Q: How does a binder hold a protein surface that is mostly greasy strand, with only scattered polar groups and a lone lysine among them? Nonpolar side chains must cover the greasy part, yet any polar group they bury needs a partner. The case here is an RHS repeat domain-containing protein from Leptospira santarosai, and the binder is a nanobody. Residues are numbered sequentially along each chain, not by an antibody scheme.

Target sequence: VNTNGILPGYCNKDIVENINYNEFGQTATVTLGNGIATYYSYDVKGRMIRLNSSGDVNGNTKVLQDAVYSFNPNNNITNISNTTT

Starting binder sequence: EVQLVESGGGLVRAGGSLRLSCAASLRISGILLLIFGWFRQDPGKEREFVAAIELETGLTSYPDSVKGRFTISKDNARNAVYLQMNNLKPEDTAVYYCAVVVLRLLPLSLKTYWGQGTQVTVSS

The predicted pose of the binder on its target:
Amino acid sequence: VNTNGILPGYCNKDIVENINYNEFGQTATVTLGNGIATYYSYDVKGRMIRLNSSGDVNGNTKVLQDAVYSFNPNNNITNISNTTT
Amino acid sequence: EVQLVESGGGLVRAGGSLRLSCAASLRISGILLLIFGWFRQDPGKEREFVAAIELETGLTSYPDSVKGRFTISKDNARNAVYLQMNNLKPEDTAVYYCAVVVLRLLPLSLKTYWGQGTQVTVSS
Repeated sequence: VNTNGILPGYCNKDIVENINYNEFGQTATVTLGNGIATYYSYDVKGRMIRLNSSGDVNGNTKVLQDAVYSFNPNNNITNISNTTT
Repeated sequence: EVQLVESGGGLVRAGGSLRLSCAASLRISGILLLIFGWFRQDPGKEREFVAAIELETGLTSYPDSVKGRFTISKDNARNAVYLQMNNLKPEDTAVYYCAVVVLRLLPLSLKTYWGQGTQVTVSS
């Protein structure tokens, strides 16, 4: 089922509005039709170190997720710090 | 990963009211709950849209068949939504399903999770 079949009979609108990629082809931002965007940050080795979903909803800025990842030298995650407000 | 539990169904006389509840349990980070919906289905027919609420905006939507009688609402503290059904009619008899549209951020995907349903029966 494509995005148009996600809730049968509900008004079809684009839930995911846009996806931007960085120069290495990795996802950099995802913009939703409801005003929320997700920002992906990467270190110099190309590992994702931050995931932030936030937006301006009804005139108020909200942070839905803000996850920060730490890695050891073997590219294994050693810590995830996640805050929401 | 996302589980939905409906409750509140039952038998009621025409003109009566019921309140359905749907609670979502979350097991992992990196997902966003975007839209809750209520649907209903008679045996042998397609599921019929009944109500939806966009969680972050509070925007609601209803078909004409229930507008003014049914109200969807959310409980921010409990990851729950409710369907208040007033002035019930025999044609409202159905199994009612809760659904949630979930965006998974890693890898990026969009999926709808459905509850198992709760029976609503409206007698004359």

What does the starting design do at this site?

A: Every structure and every verdict on binding here is computed by a model; none is a laboratory measurement. In the modelled complex, the binder's CDR3 lies over the greasy strands: its L105 covers target T38 and L51, its L108 covers target I19 and V30, and its L110 covers target I6 and I15. In CDR1, binder L32 sits against target S53, L64 and Q65, while I35 meets target L7, Y10 and I15. CDR2 brings the charge, with binder E56 forming a salt bridge with target K62. This design is the first reference.

Q: Start in CDR2, beside that glutamate. The first candidate carries T57N. Claim: it is a better binder than the reference. Agree or disagree?

A: Disagree; it is predicted to bind worse, so the reference stays. In the reference, the backbone of binder T57 hydrogen-bonds to target N58. With N57, the model finds no placement it can trust. Asparagine is also small and polar, so the contacts don't explain the loss. They do suggest that a position working through its backbone can still be sensitive to its side chain.

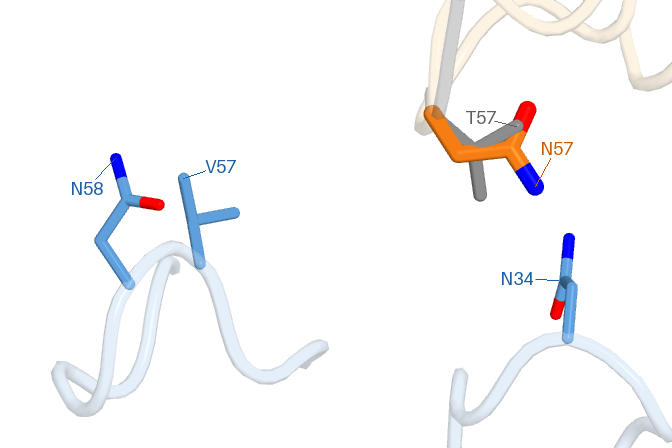
Binder T57N near target N34, V57 and N58, with the old side chain in gray, the new one in orange and the target's residues in blue. The close-ups each come from a single predicted structure, whose polar contacts are dashed; some don't hold up in repeat predictions, and the text doesn't count them.

Q: The next candidate carries S29P, in CDR1. What consequence does it have for binding?

A: Binding is predicted to become stronger, and S29P is carried into the reference. Binder S29 only grazes target Q65 and N82. P29 is still a light touch, but it reaches target A67, Y69 and I80 as well. A likely reason is that proline offers nonpolar surface to these mostly nonpolar neighbors, where serine offers a hydroxyl.

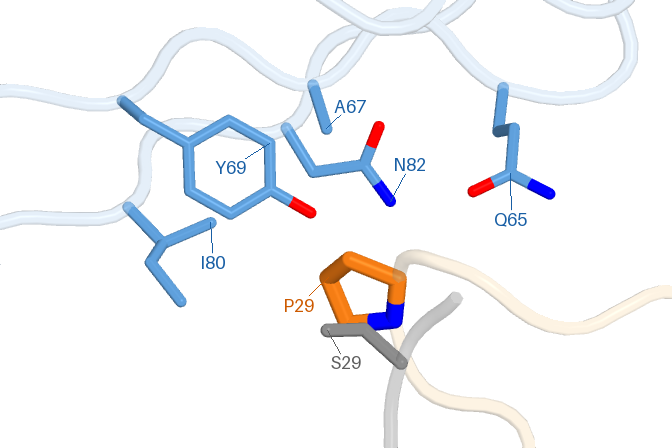
Binder S29P beside target Q65, A67, Y69, I80 and N82.

Q: Staying in CDR1, take L32P. Choose one label: beneficial, detrimental or neutral.

A: Detrimental, and by a large margin in the predictions; the reference is unchanged. Binder L32 packs against target S53 and L64. With P32, the model no longer places the residue with confidence. Proline is nonpolar too, so greasiness alone doesn't seem to be enough. Its smaller, ring-locked side chain probably can't replace leucine's reach.

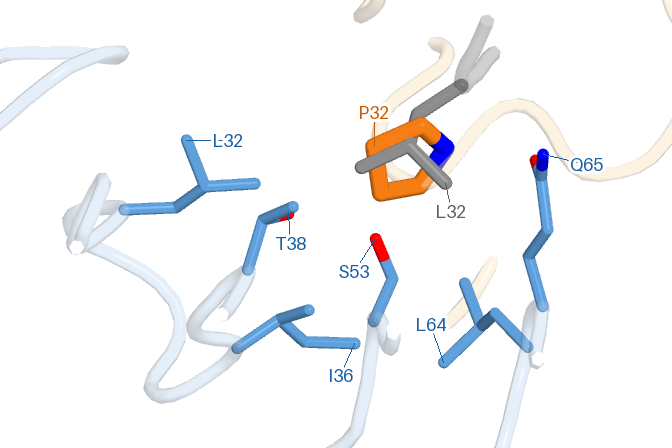
Binder L32P near target L32, I36, T38, S53, L64 and Q65.

Q: Now I35M, also in CDR1. Does the binder bind the target better with it?

A: No, worse, according to the model, and the reference stays. Binder I35 packs on target L7 and I15. M35 keeps L7 and gains Y10, but gives up I15. Nearby, binder L34 also loses its contact with target L32. Methionine is about as greasy as isoleucine but longer and more flexible, so the likely issue is which neighbors it meets, not its polarity.

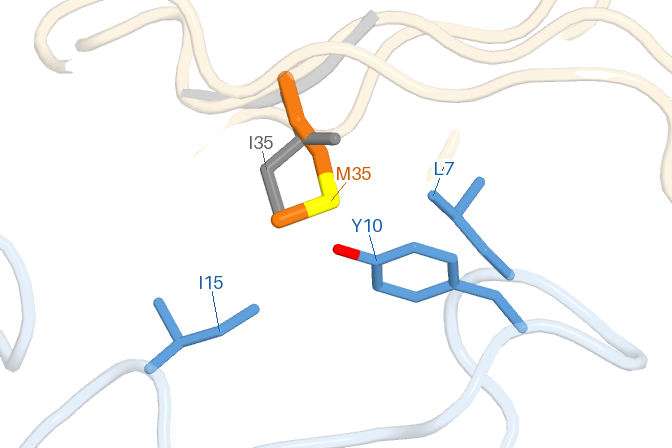
Binder I35M with target L7, Y10 and I15.

Q: The next candidate makes two changes together: L32Y in CDR1 and L105F in CDR3. Does it retain less affinity for the target than the reference?

A: Yes, it is predicted to retain far less, and neither change is kept. In the reference, binder L32 packs on target S53 and L64, while L105 packs on target T38 and L51 and hydrogen-bonds through its backbone to target Y40. The model places neither new aromatic residue with confidence. Both are bulkier than leucine, which may be the trouble, but this pair can't show how the harm divides between them.

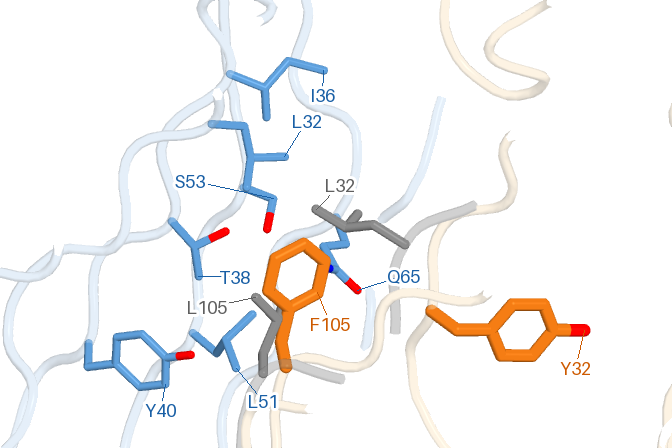
Binder L32Y and L105F near target L32, I36, T38, Y40, L51, S53 and Q65.

Q: I35M returns in the next candidate, this time with L34P beside it. Claim: this variant is a better binder than the reference. Agree or disagree?

A: Agree; it is predicted to bind better, and both changes enter the reference. M35 again packs on target L7 and Y10. P34 now packs on target I15, the residue that I35 used to cover, whereas L34 had packed on target L32. Binder L103, in CDR3, also gains target V16. I35M alone was predicted to be worse, so the gain depends on L34P being present. L34P has not been tried alone, so the credit belongs to the pair. One reading is that P34 makes up for the lost cover on I15.

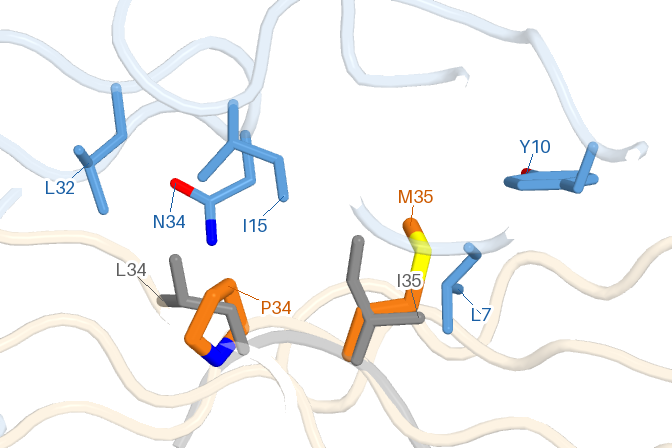
Binder L34P and I35M with target L7, Y10, I15, L32 and N34.

Q: Next come L32H in CDR1 and E56L in CDR2, together. What consequence do they have for binding?

A: Binding is predicted to become much weaker, so the reference stands. L32 loses a greasy side chain that packs on target S53 and L64. E56 loses the charge that pairs with target K62; its backbone also hydrogen-bonds to K62, and it packs on L64. The model has no dependable placement for either replacement. Swapping greasy for polar at one position and charged for greasy at the other plausibly hurts twice, but the pair doesn't separate the two effects.

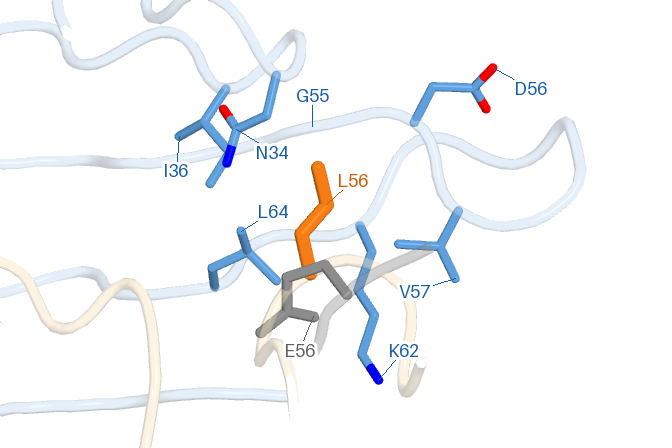
Binder E56L near target N34, I36, G55, D56, V57, K62 and L64.

Q: In CDR3, the next candidate combines L106V and L108I. Beneficial, detrimental or neutral?

A: Beneficial, by prediction, and both changes join the reference. V106 keeps target M48 and L51 but lets go of Y40. I108 keeps target I19 and V30 and adds T27. Elsewhere, binder T112 no longer packs on target I6. All the side chains involved are aliphatic, so the greasy character is preserved. The gain may come from a better fit of shapes, though which change supplies it is unknown.

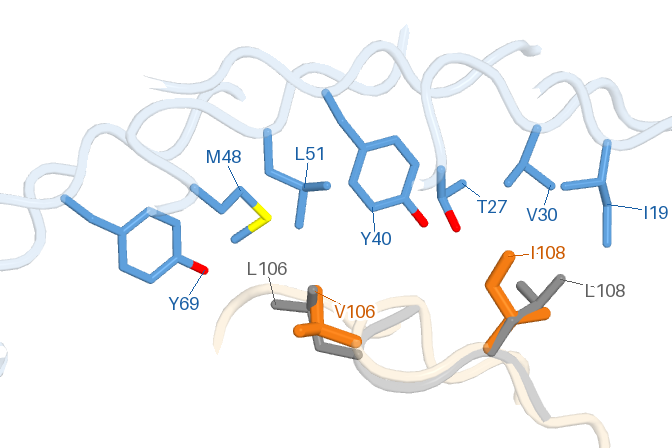
Binder L106V and L108I with target I19, T27, V30, Y40, M48, L51 and Y69.

Q: Now T57I in CDR2, paired with A99F at the start of CDR3. Does the binder bind the target better with them?

A: No, far worse in the predictions, and the reference is kept. Binder T57 packs on target N34 and V57, and its backbone hydrogen-bonds to target N58. Binder A99 makes only slight contact with target L7. Neither new residue gets a placement the model trusts. Isoleucine gives up threonine's hydroxyl, and phenylalanine is far larger than alanine; either could be at fault, and the pair can't say which.

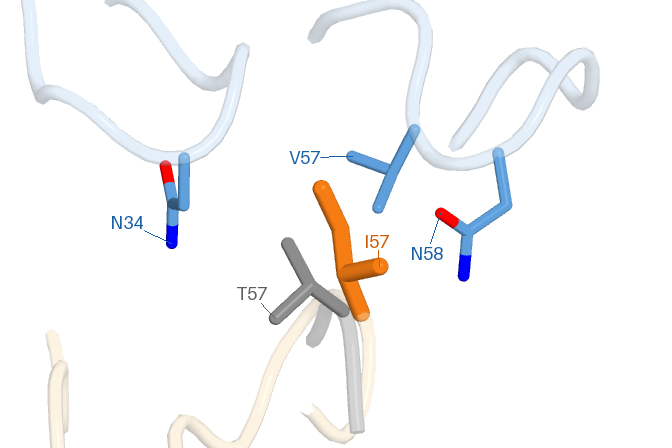
Binder T57I laid onto the earlier design's pose, near target N34, V57 and N58.

Q: E56L now appears by itself. Does this variant retain less affinity for the target than the reference?

A: Yes, far less by prediction, and the reference keeps E56. This time the new residue is placed: L56 packs on target I36, V57 and L64, more greasy contact than E56 had. But both the salt bridge and the backbone hydrogen bond to target K62 are gone. Other contacts fall away too: binder L32 with target L64, T57's backbone with target N58, and L110 with target I6. The likely lesson is that extra packing doesn't repay the loss of a charge partner for lysine.

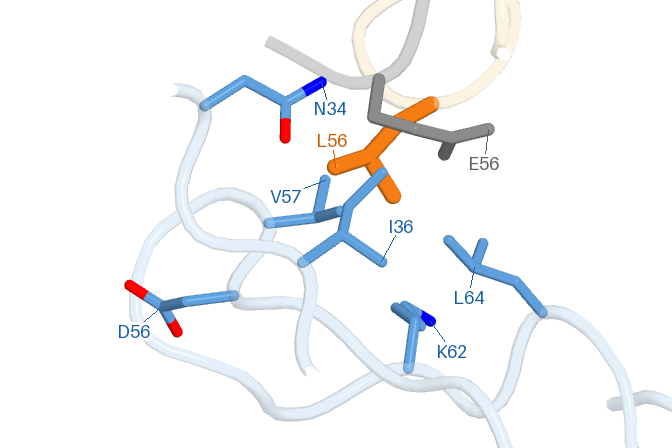
Binder E56L with target N34, I36, D56, V57, K62 and L64.

Q: Try an aromatic there instead: E56F, together with I108L in CDR3. Claim: this is a better binder than the reference. Agree or disagree?

A: Disagree; it is predicted to bind far worse, and neither change is kept. F56 packs broadly, on target I36, G55, V57, K62 and L64, yet it can't form the salt bridge, and the backbone hydrogen bond to K62 is lost as well. L108 keeps target I19 and V30 but drops T27. Binder T57 again loses its bond to N58. Losing the negative charge is the likelier cause, given what E56L did alone, but I108L is present too.

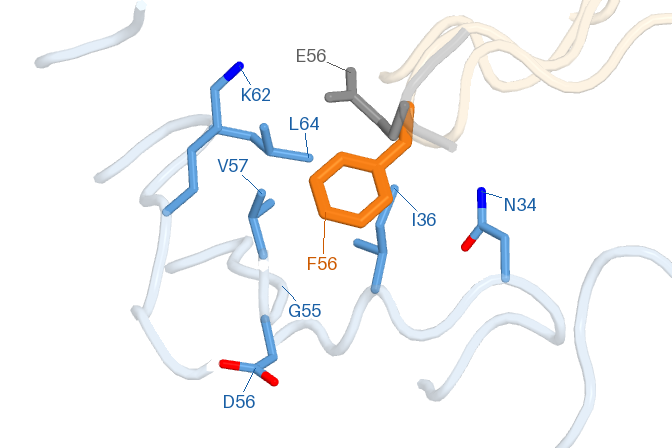
Binder E56F with target N34, I36, G55, D56, V57, K62 and L64.

Q: Back to CDR1, where the two prolines change at once: P29V and P34K. What consequence does this have for binding?

A: Binding is predicted to become much weaker, so both prolines stay. In the reference, P29 packs on target I80 and P34 on target I15. The model places neither V29 nor K34 with confidence. A charged lysine is an unlikely match for greasy I15, while valine is a milder swap. Still, the two were changed together, so the blame can't be assigned.

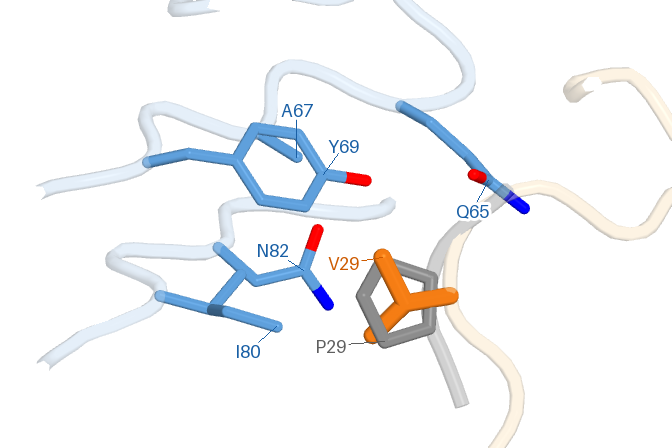
Binder P29V near target Q65, A67, Y69, I80 and N82.

Q: The next candidate trims a CDR3 side chain with I108V. Beneficial, detrimental or neutral?

A: Neutral; predicted binding is about the same, and the reference keeps I108. V108 still packs on target I19 but no longer on T27 or V30. The contacts alone would suggest a loss, and they don't explain why none is predicted. Valine is nearly as greasy as isoleucine and similarly branched, which may be why it is tolerated.

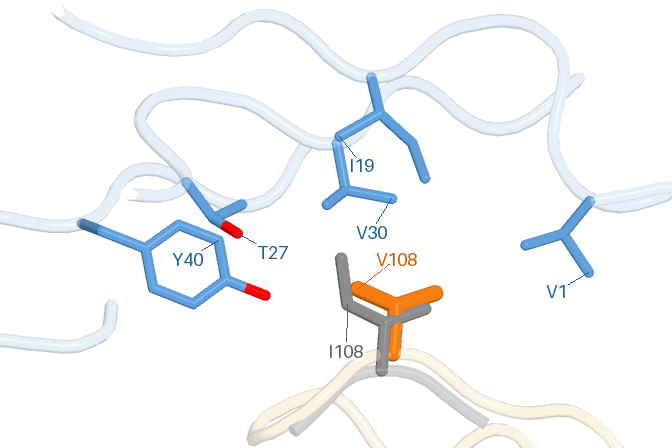
Binder I108V near target V1, I19, T27, V30 and Y40.

Q: The same kind of trim a few residues earlier gives L105V. Does the binder bind the target better with it?

A: No, far worse by prediction, and L105 remains. It packs on target T38 and L51, and its backbone hydrogen-bonds to target Y40. With V105, the model offers no reliable placement. Valine is greasy but shorter than leucine, so it probably can't fill the same space.

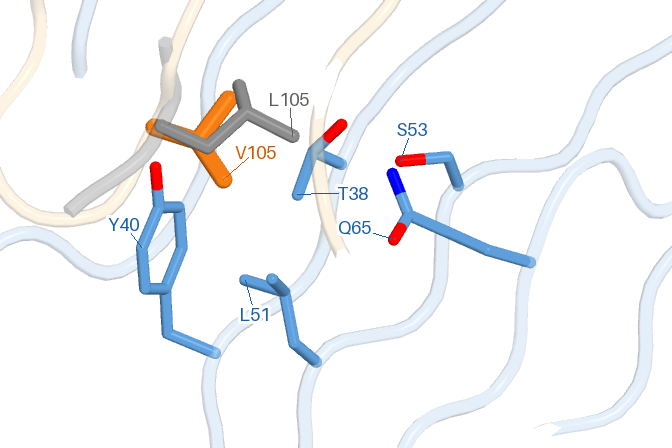
Binder L105V laid onto the earlier design's pose, near target T38, Y40, L51, S53 and Q65.

Q: And going larger at that position, with L105F alone? Does it retain less affinity for the target than the reference?

A: Yes, it is predicted to retain far less, and the reference is unchanged. F105 keeps target T38 and L51 and the backbone hydrogen bond to Y40, and it adds packing on V30 and Y40. But binder L32 loses target S53, and binder V106 loses target L51. The ring's extra bulk may disturb its neighbors. Together with L105V, this suggests that the position is sensitive to size in both directions.

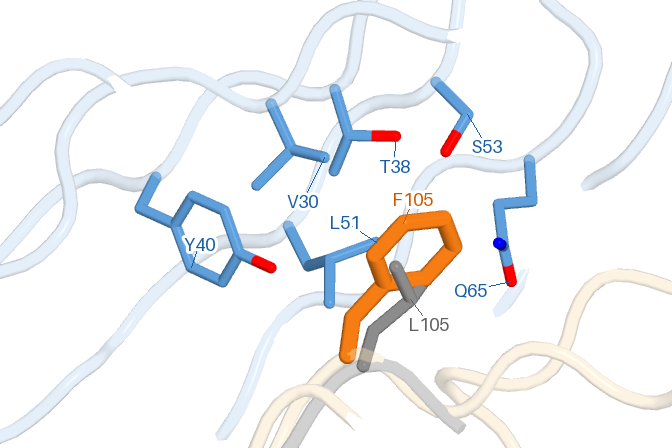
Binder L105F with target V30, T38, Y40, L51, S53 and Q65.

Q: At the far side of CDR2, a candidate introduces a charge: S61E. Claim: it is a better binder than the reference. Agree or disagree?

A: Disagree; it is predicted to be about equal, and S61 stays. Both S61 and E61 pack on target Y10. Binder T112 regains its packing on target I6, without any predicted benefit. The new charge finds no charged partner in the modelled contacts, which may be why it adds nothing.

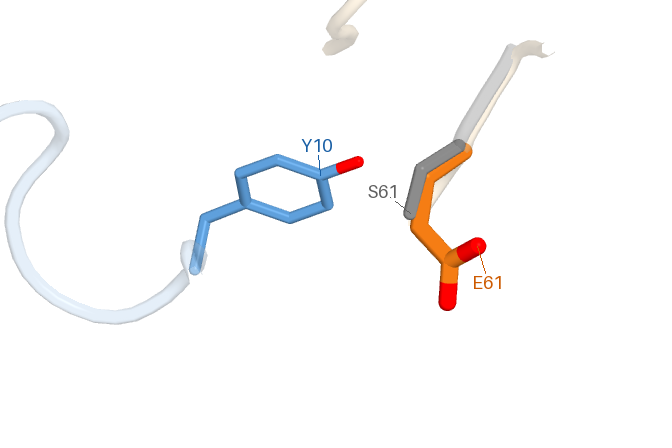
Binder S61E beside target Y10.

Q: Two greasy CDR3 residues shrink in the next candidate: I108G and L110S. What consequence do they have for binding?

A: Binding is predicted to become much weaker, and the reference stands. I108 covers target I19, T27 and V30, and L110 covers target I6 and I15. The model can't settle either replacement. Glycine has no side chain to pack, and serine is small and polar, so greasy target surface probably goes uncovered. How much each change contributes is not known.

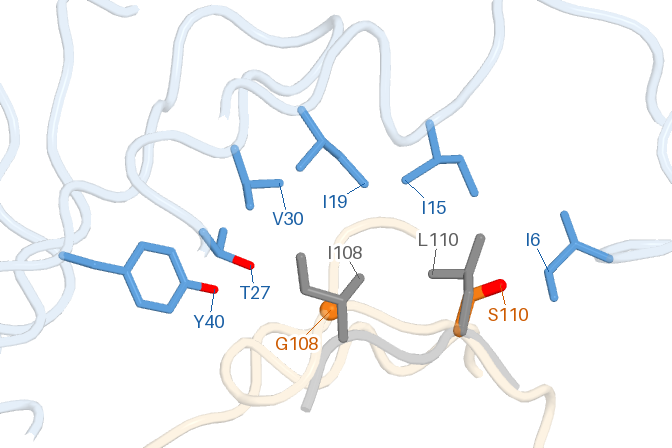
Binder I108G and L110S laid onto the earlier design's pose, near target I6, I15, I19, T27, V30 and Y40.

Q: The next candidate joins L32V in CDR1 to V106T in CDR3. Beneficial, detrimental or neutral?

A: Detrimental, strongly so in the predictions, and neither change is kept. Binder L32 packs on target S53 and L64, and V106 on target M48 and L51. Neither V32 nor T106 is placed with confidence. Valine is shorter than leucine, and threonine swaps a methyl for a hydroxyl against greasy neighbors. Either could matter, and the pair leaves that open.

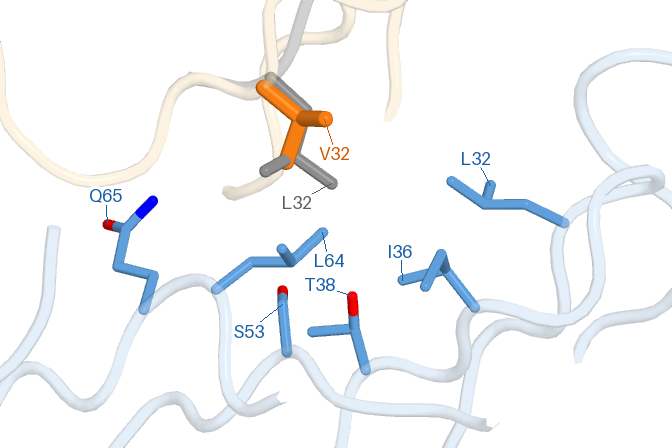
Binder L32V near target L32, I36, T38, S53, L64 and Q65.

Q: Which design stands as the best overall?

A: The reference carrying S29P, L34P, I35M, L106V and L108I. It is predicted to bind far better than the starting design, though the model is only moderately confident in its interface.

Final binder sequence: EVQLVESGGGLVRAGGSLRLSCAASLRIPGILLPMFGWFRQDPGKEREFVAAIELETGLTSYPDSVKGRFTISKDNARNAVYLQMNNLKPEDTAVYYCAVVVLRLVPISLKTYWGQGTQVTVSS

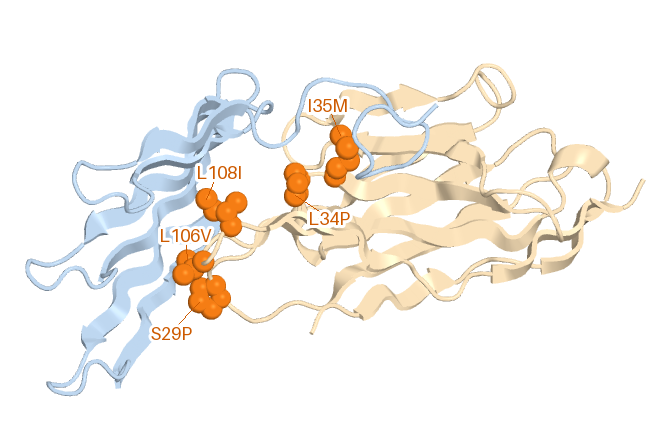
The whole final complex, with the target in pale blue, the binder in pale orange and the side chains that differ from the start as orange spheres.

Q: So what does this target want from a binder?

A: The predictions favor a negative charge facing target K62, set within a well-fitted greasy surface. Binder position 56 should stay glutamate: leucine alone was far worse despite more packing, and phenylalanine, tried alongside I108L, fared no better.

Position 105 wants leucine, since both shorter valine and bulkier phenylalanine cost a great deal. Position 32 also favors leucine. Proline alone was far worse there; tyrosine, histidine and valine failed only in company, so the case against each is weaker. Position 57 favors threonine, with asparagine worse alone and isoleucine tested only beside A99F.

Position 108 accepts isoleucine or valine about equally, and aliphatic residues at 106 and 110 suit the greasy strands, though polar replacements there were tried only in pairs. In CDR1, proline at 29 helps, and proline at 34 with methionine at 35 works as a set. Position 61 is tolerant and offers little to gain.

What to avoid is trading the glutamate for grease, resizing the leucine at 105, or judging a change by its number of contacts. Whether any of these designs really binds remains unknown.